Biochemist: The target is the medium/long-chain acyl-CoA thioesterase YigI from Rhodobacterales.

Target sequence: MTMTPADAQSVLEHAFAPWVKALDLTITDISPQGATLTMPITDDLARIGGIISGQALAAMADTSMVFAAMGFLGEPKPVATTNLDTVFLRPGTGDLIRCDAEIVRAGKALIFCRASMTAMPSDKLVATATATFFLPS

Starting nanobody, numbered sequentially: QLQLVESGGGLVQPGGSLRLSCEASGSTSDIISNAWYRQAPGKQRELVAWIFLGILTRYADSVKGRFTISRDNAKNTVYLQMNSLRPEDTAIYYCAAWTISEEGPEQHWGKGTPVTVSS

Folding the sequences together gives this model.
């Protein structure tokens, strides 16, 4: 059983906090191996100079890796983030950020993920992240 | 506290139909999704179908087109309509619910209802 991008988008619309939905995230791909999301660089999310805020990048990374975990599980199970580590590498400018989230390892109780965030259209790596999720039994 | 009680299982001939019910009581407002699982003798428990907030449904490939999951919010009841039953559908069927509360996400299980498909 697999989730589709449309399924994942519906979960985002109905189960996530309004401020997370304000990131205007789009799930473009989801599979058992990971998920790809996009986030437009809007005035609400950018600081002076059109640079996407680090807070928006961290929230995008956490959300994207949650969907990677759901892609692996094949159902919209709630998971709990135990840690999130985000490394900011370059100012994020342009039209949007693409986040590629992937499963690193999944066990019975813990799912380990990583993510890369790329500014588009320049194709420059802006940030990376890792996270661990607890899966309640 | 949330409790889940399944009913509607039994013995049926191949090609027949059954409707399983899962009635929830207690803290039902925290439920975000419901699922049916099944476990055949000597097999691992497997996901059969899920329903998210009454809006989105998905089915295992082995039951797609034959089974339908639905939810009646007024009765706090989730159903599994099982049509065109096959001997391979013989299993104990379990209802599950996922909740989110101030204590975090939790999964709740019923005791299961046996289904036997046999001539």
């Amino acid at each position: 059983m697999t989730m589709t991008p449309a399924d994942a988008q519906s979960v985002l619309e109905h189960a996530f906090a309004p401020w997370v939905k304000a990131l205007d995230l789009t799930i473009t791909d989801i599979s058992p191996q990971g998920a790809t999301l996009t986030m437009p660089i809007t005035d609400d999310l950018a600081r002076i100079g059109g640079i996407i805020s680090g807070q928006a990048l961290a929230a995008m990374a956490d959300t994207s890796m949650v969907f990677a975990a759901m892609g692996f599980l094949g159902e919209p199970k709630p998971v709990a983030t135990t840690n999130l580590d985000t490394v900011f590498l370059r100012p994020g400018t342009g039209d949007l950020i693409r986040c590629d989230a992937e499963i690193v390892r999944a066990g019975k109780a813990l799912i380990f993920c990583r993510a890369s965030m790329t500014a588009m259209p320049s194709d420059k790596l802006v940030a990376t992240a890792t996270a661990t999720f607890f899966l309640p039994s | 506290q949330l409790q889940l009680v399944e009913s509607g299982g039994g013995l049926v001939q191949p090609g027949g139909s059954l409707r399983l019910s899962c009635e929830a009581s207690g803290s039902t407002s925290d439920i975000i999704s419901n699922a049916w699982y099944r476990q055949a003798p000597g097999k691992q428990r497997e996901l059969v179908a899920w329903i998210f907030l009454g809006i989105l449904t998905r089915y295992a490939d082995s039951v797609k087109g034959r089974f339908t999951i639905s939810r009646d919010n007024a009765k706090n009841t989730v159903y599994l309509q099982m049509n065109s039953l096959r001997p391979e559908d013989t299993a104990i069927y379990y209802c599950a619910a996922w909740t989110i509360s101030e204590e975090g996400p939790e999964q709740h299980w019923g005791k299961g209802t046996p289904v036997t498909v046999s001539s």

Structural biologist: All effects on binding are estimated from computed structures, and none has been tested experimentally.

Biochemist: The first step is Q107A, in the binder's CDR3. What does it do?

Structural biologist: The glutamine only grazes target S137. With alanine, the design ranks far better and becomes the working design. A107 nestles against target P136 and S137, probably because a small side chain fits closer to the target's C-terminus. Elsewhere, binder S33 gains a hydrogen bond to the target's P76 backbone, and binder F52 reaches target H14. Binder W98 leaves target P136 and gains a hydrogen bond to E75.

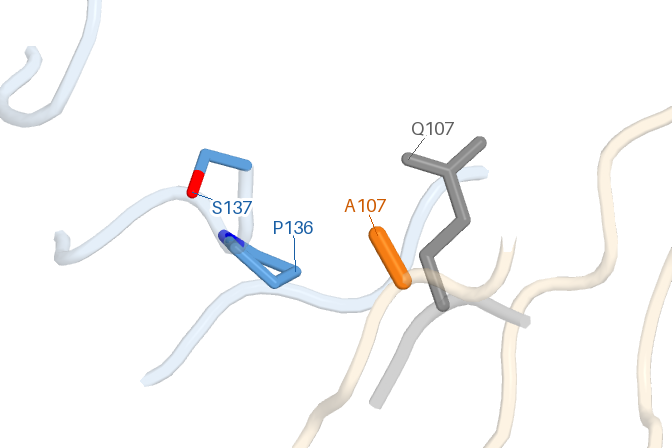
Q107A beside target P136 and S137, with the old side chain gray, the new one orange and target residues blue. Dashes in these pictures mark polar contacts in a single prediction; a bond that most other predictions lack is treated as absent in the text.

Biochemist: What about W98F, in the same loop?

Structural biologist: The tryptophan lies against target E75, K77 and P78 and hydrogen-bonds to E75. The replacement is expected to reduce affinity, so W98 stays. Phenylalanine keeps K77 and P78 but loses E75, as does binder W50. A ring that extends as far as that glutamate seems preferable.

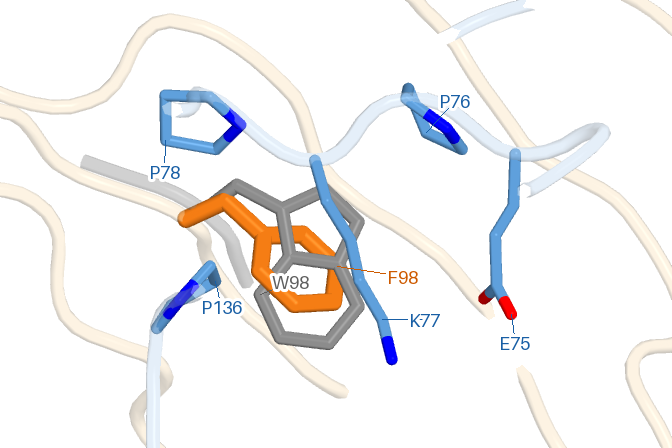
W98F with target E75, P76, K77, P78 and P136.

Biochemist: How does R58Y fare in CDR2?

Structural biologist: The arginine forms a salt bridge with target D7. Tyrosine ranks worse and is dropped. Its ring still touches D7, but a neutral side chain cannot pair with the aspartate's charge, which likely costs more than the binder's new contacts with target V11 and A15 return.

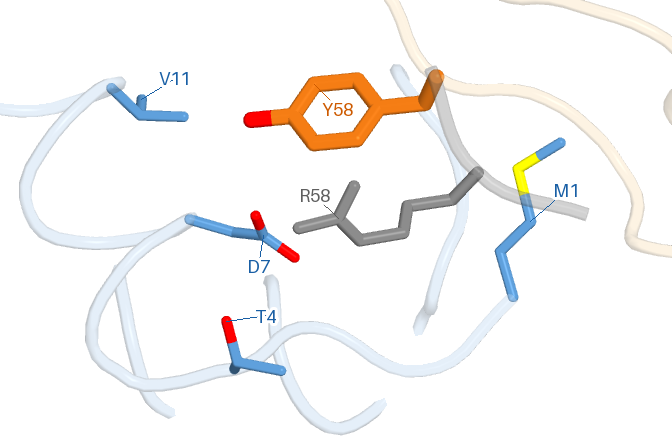
R58Y with target M1, T4, D7 and V11.

Biochemist: Back in CDR3, what happens with A107S?

Structural biologist: The alanine rests against target P136 and S137. The ranking hardly moves, and the working design keeps A107. Serine touches both more lightly, and binder W50 loses its hydrogen bond to the target's G74 backbone without evident penalty. Serine is presumably still small enough for this spot.

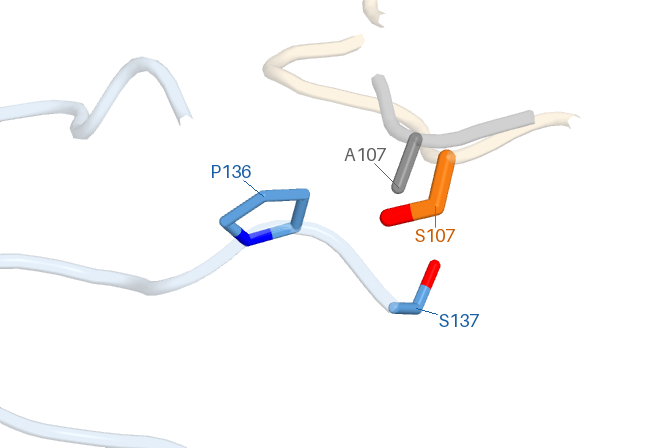
A107S beside target P136 and S137.

Biochemist: And P105V, two residues earlier?

Structural biologist: The proline sits against target P78, V79, A80 and P136. Valine ranks far worse and is discarded. The complex can no longer be modelled reliably, so I cannot describe new contacts. Proline's ring restricts the backbone, and it may hold CDR3 in a shape that matches this patch.

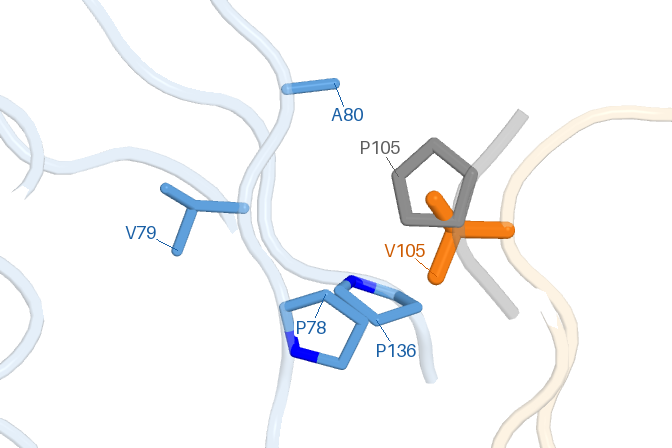
P105V with target P78, V79, A80 and P136.

Biochemist: What does I55Y do in CDR2?

Structural biologist: The isoleucine leans on target H14. Predicted affinity is about the same, and I55 is retained. Tyrosine keeps that contact and adds a hydrogen bond to the histidine, while binder F52 loses touch with it. These changes may cancel, and a hydrogen bond often adds little when water could serve as the partner.

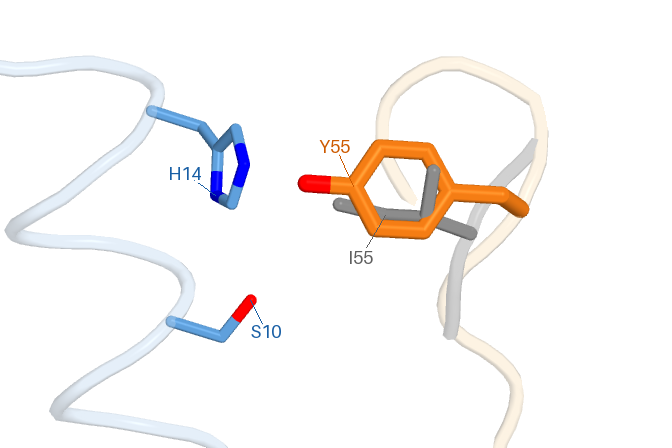
I55Y near target S10 and H14.

Biochemist: How about S33T, in CDR1?

Structural biologist: The serine hydrogen-bonds to the backbone of target P76. The modelled interface improves, and S33T joins Q107A in the working design. Threonine preserves the bond and also presses against the proline. The likely benefit is its extra methyl group, which adds nonpolar contact without sacrificing the hydroxyl.

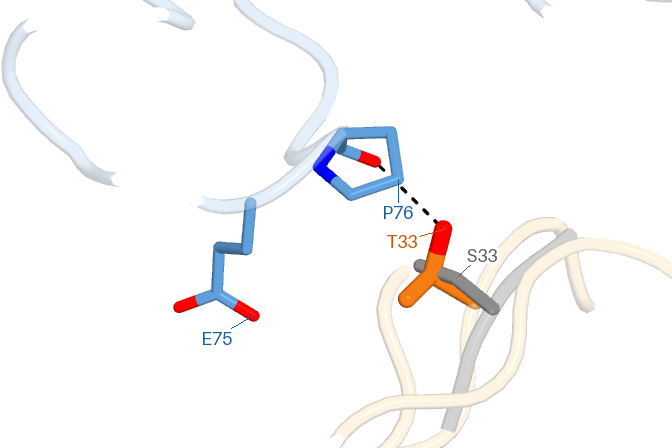
S33T beside target E75 and P76.

Biochemist: What comes of L53H in CDR2?

Structural biologist: The leucine lies against target H14. With histidine the modelled interface deteriorates, so L53 remains. The new ring only brushes H14. Two histidines can stack, but here the nonpolar leucine appears to cover the target's ring more effectively.

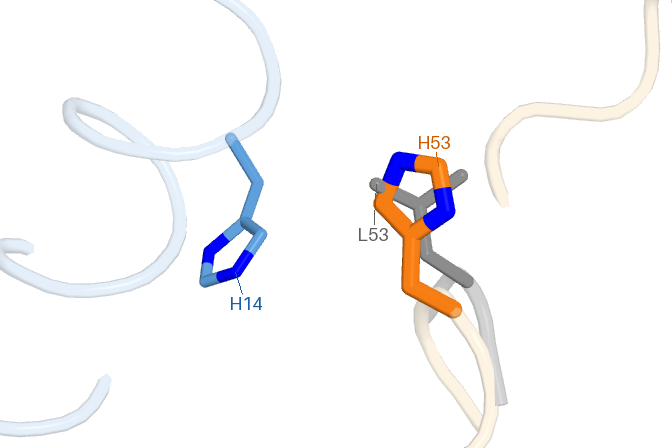
L53H beside target H14.

Biochemist: And I55L, nearby?

Structural biologist: This isoleucine also contacts target H14. The two versions rank about level, and the replacement is not adopted. Leucine meets the same histidine. Together with the tyrosine result, that suggests the position accepts large side chains of several shapes.

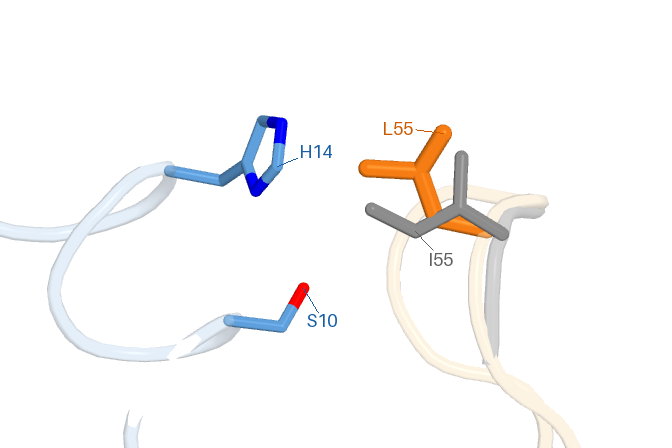
I55L near target S10 and H14.

Biochemist: The next step is W98Y in CDR3. How does it compare?

Structural biologist: The tryptophan still spans target E75, K77 and P78, with its hydrogen bond to E75. Little change in affinity is expected, and W98 stays. Tyrosine lacks that bond but touches the same residues, plus target P136. Since phenylalanine loses E75 and ranks worse, reaching the glutamate may matter more than hydrogen-bonding to it.

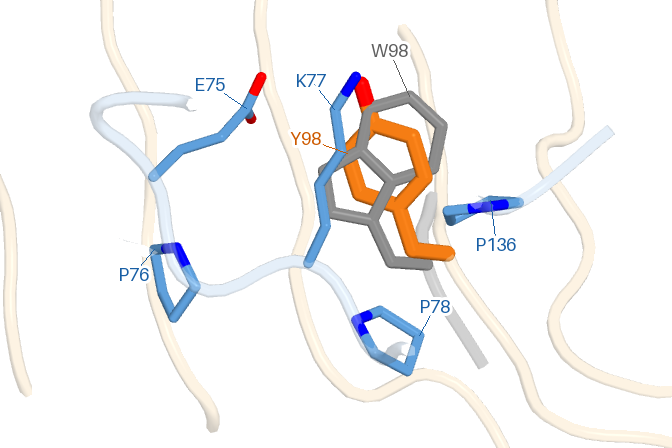
W98Y with target E75, P76, K77, P78 and P136.

Biochemist: What is the effect of L56V in CDR2?

Structural biologist: The leucine contacts D7 and S10 on a target helix. Valine is expected to reduce affinity sharply and is rejected. It loses D7 and scarcely reaches S10. Binder W50 also loses its bond to target G74, and binder A107 its contact with target S137. Valine is shorter and branches nearer the backbone, so it probably cannot span the gap to the helix.

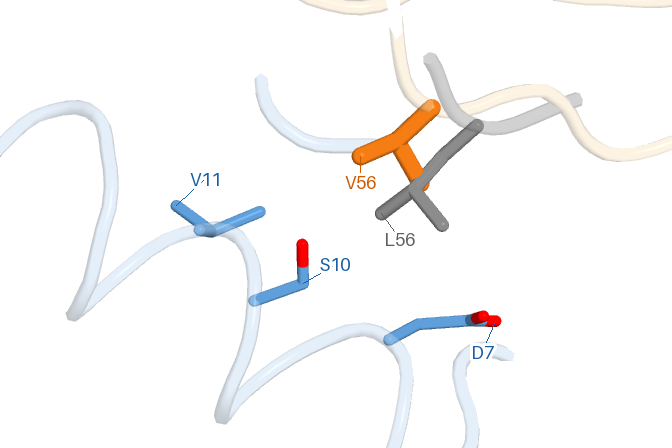
L56V with target D7, S10 and V11.

Biochemist: What about E106G in CDR3?

Structural biologist: The glutamate makes only glancing contact with target P136. Glycine is expected to enhance affinity, and it is carried forward with S33T and Q107A. Its own contact with P136 is just as faint, although binder I32 now settles against target P78. The local contacts don't explain the gain; added backbone freedom or the removal of a charge might contribute.

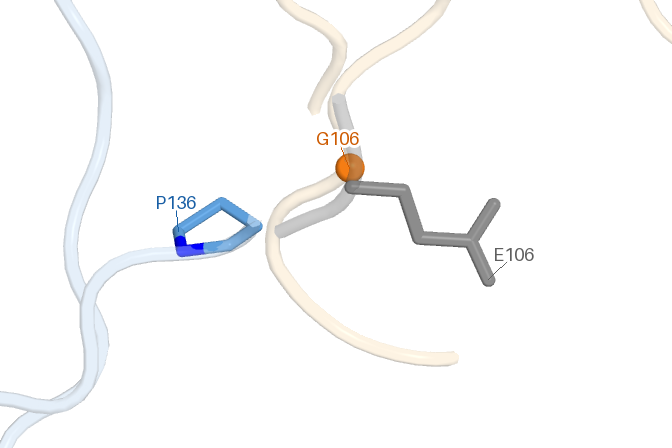
E106G near target P136.

Biochemist: How does I32V do in CDR1?

Structural biologist: The isoleucine touches target P78. The modelled interface is about as good with valine, so the working design is unchanged. Valine maintains the contact, suggesting that isoleucine's extra carbon contributes little.

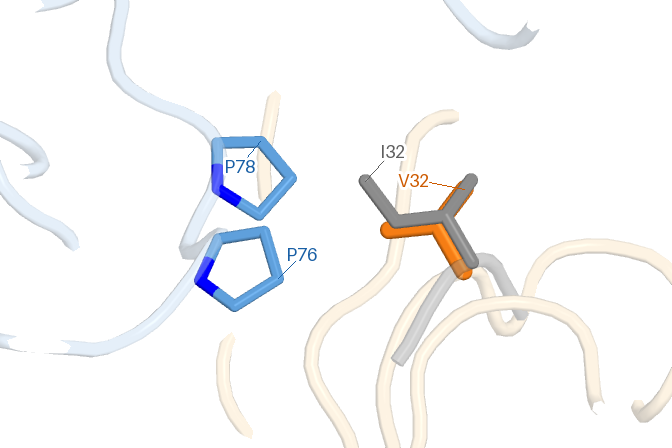
I32V with target P76 and P78.

Biochemist: And P105S in CDR3?

Structural biologist: The proline covers target P78, V79, A80 and P136. Serine ranks worse and is set aside. Only the P78 contact survives. A small polar side chain probably supplies neither the ring's nonpolar surface nor its rigidity.

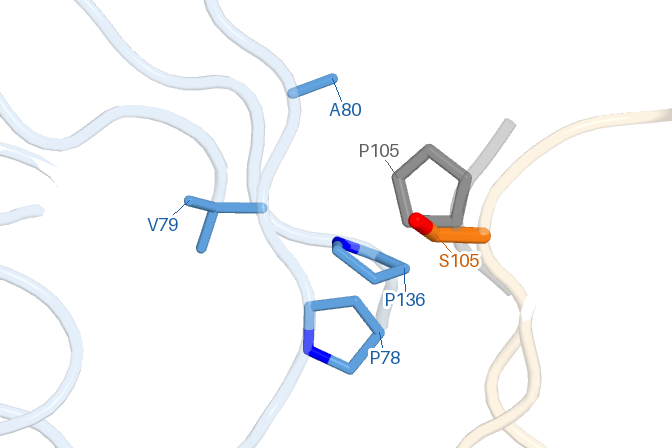
P105S with target P78, V79, A80 and P136.

Biochemist: What does I100N do in that loop?

Structural biologist: This isoleucine rests on target P78 too. There is no appreciable shift in rank, and I100 is kept. Asparagine still meets P78 despite being polar, so a hydrophobic side chain does not seem essential here.

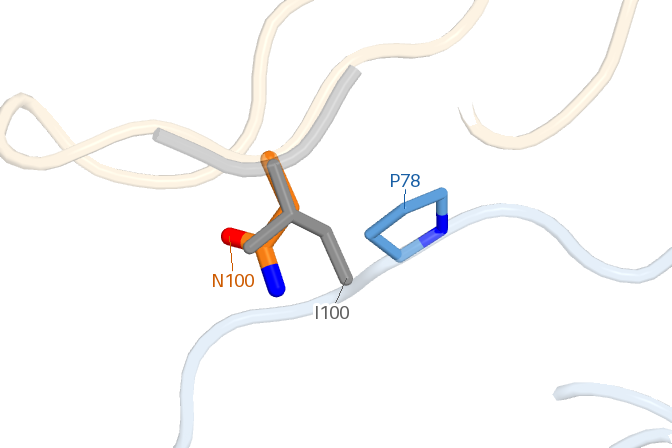
I100N beside target P78.

Biochemist: Staying in CDR3, how does A107F turn out?

Structural biologist: The alanine is tucked against target P136 and S137. The modelled interface deteriorates markedly, so A107 stays. Phenylalanine merely skims P136. A hydrogen bond from binder framework residue W109 to the target's S137 backbone disappears, as does the packing of binder T33 against target P76. With glutamine also disfavored and serine tolerated, bulk here probably holds the surfaces apart.

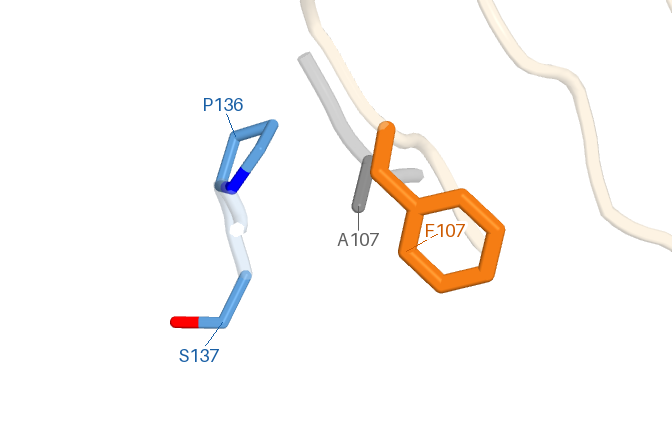
A107F beside target P136 and S137.

Biochemist: What happens with P105G?

Structural biologist: Again, the proline's partners are target P78, V79, A80 and P136. Glycine is expected to reduce affinity greatly and is not kept. Only faint contacts with P78 and P136 remain, and binder W109 loses its bond to target S137. Valine, serine and glycine all fall short, which points to proline's particular combination of shape and stiffness.

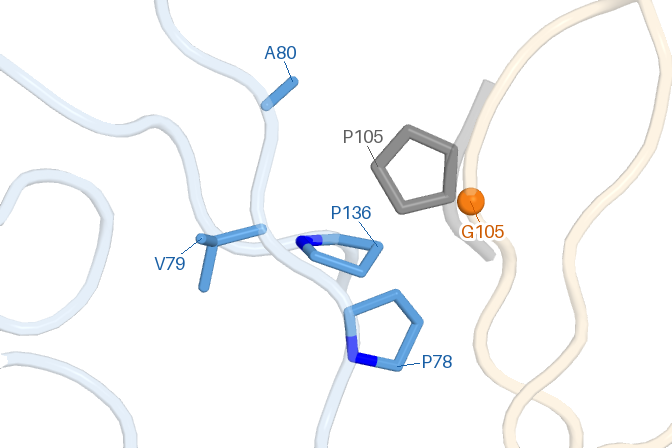
P105G with target P78, V79, A80 and P136.

Biochemist: And F52E in CDR2?

Structural biologist: The phenylalanine bridges V11, H14 and A15 on the target's helix and P76 in its loop. Glutamate ranks far worse, so F52 stays. No dependable binding arrangement emerges from which to read new contacts. Plausibly, a charged carboxylate is a poor substitute for an aromatic ring on this largely nonpolar patch.

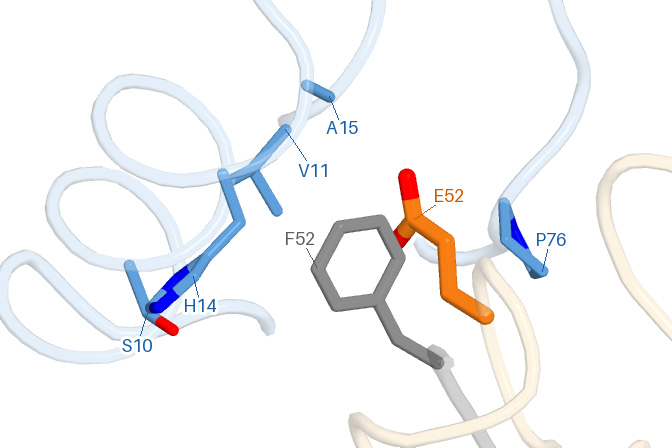
F52E with target S10, V11, H14, A15 and P76.

Biochemist: Which design comes out best overall?

Structural biologist: The one carrying S33T/E106G/Q107A. It ranks far better than the starting nanobody, and its interface is predicted with confidence.

Its sequence is: QLQLVESGGGLVQPGGSLRLSCEASGSTSDIITNAWYRQAPGKQRELVAWIFLGILTRYADSVKGRFTISRDNAKNTVYLQMNSLRPEDTAIYYCAAWTISEEGPGAHWGKGTPVTVSS

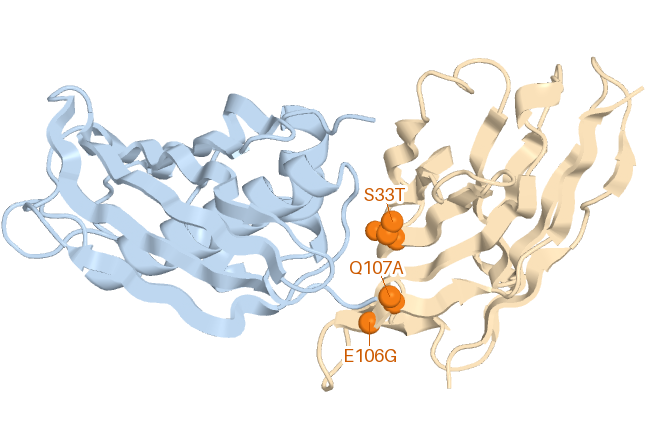
The final complex, with the target pale blue, the binder pale orange and the side chains that differ from the start as orange spheres.

Biochemist: So what does this target want from a binder?

Structural biologist: The predictions favor a close fit to three parts of the target: the helix from D7 to A15, the stretch from G74 to A80, and the C-terminus. Along the helix, they favor an aromatic ring at binder position 52, leucines at 53 and 56, and an arginine at 58 to pair with target D7.

For the middle stretch, they favor threonine at binder position 33, offering both a hydroxyl and a methyl group, tryptophan or tyrosine at 98, and proline at 105. Binder Y37, L47 and W50 also contact this region, though no step tests them. At the C-terminus, where binder W109 bonds to the target's backbone, the preference is for a small residue at binder position 107, alanine or serine, and for glycine over glutamate at 106. Binder positions 32, 55 and 100 tolerate the replacements tried.

The changes to avoid, according to the models, are above all bulk at 107, glutamate at 52, shortening L56 to valine and giving up the proline at 105. Phenylalanine at 98, tyrosine at 58 and histidine at 53 carry smaller but clear predicted costs.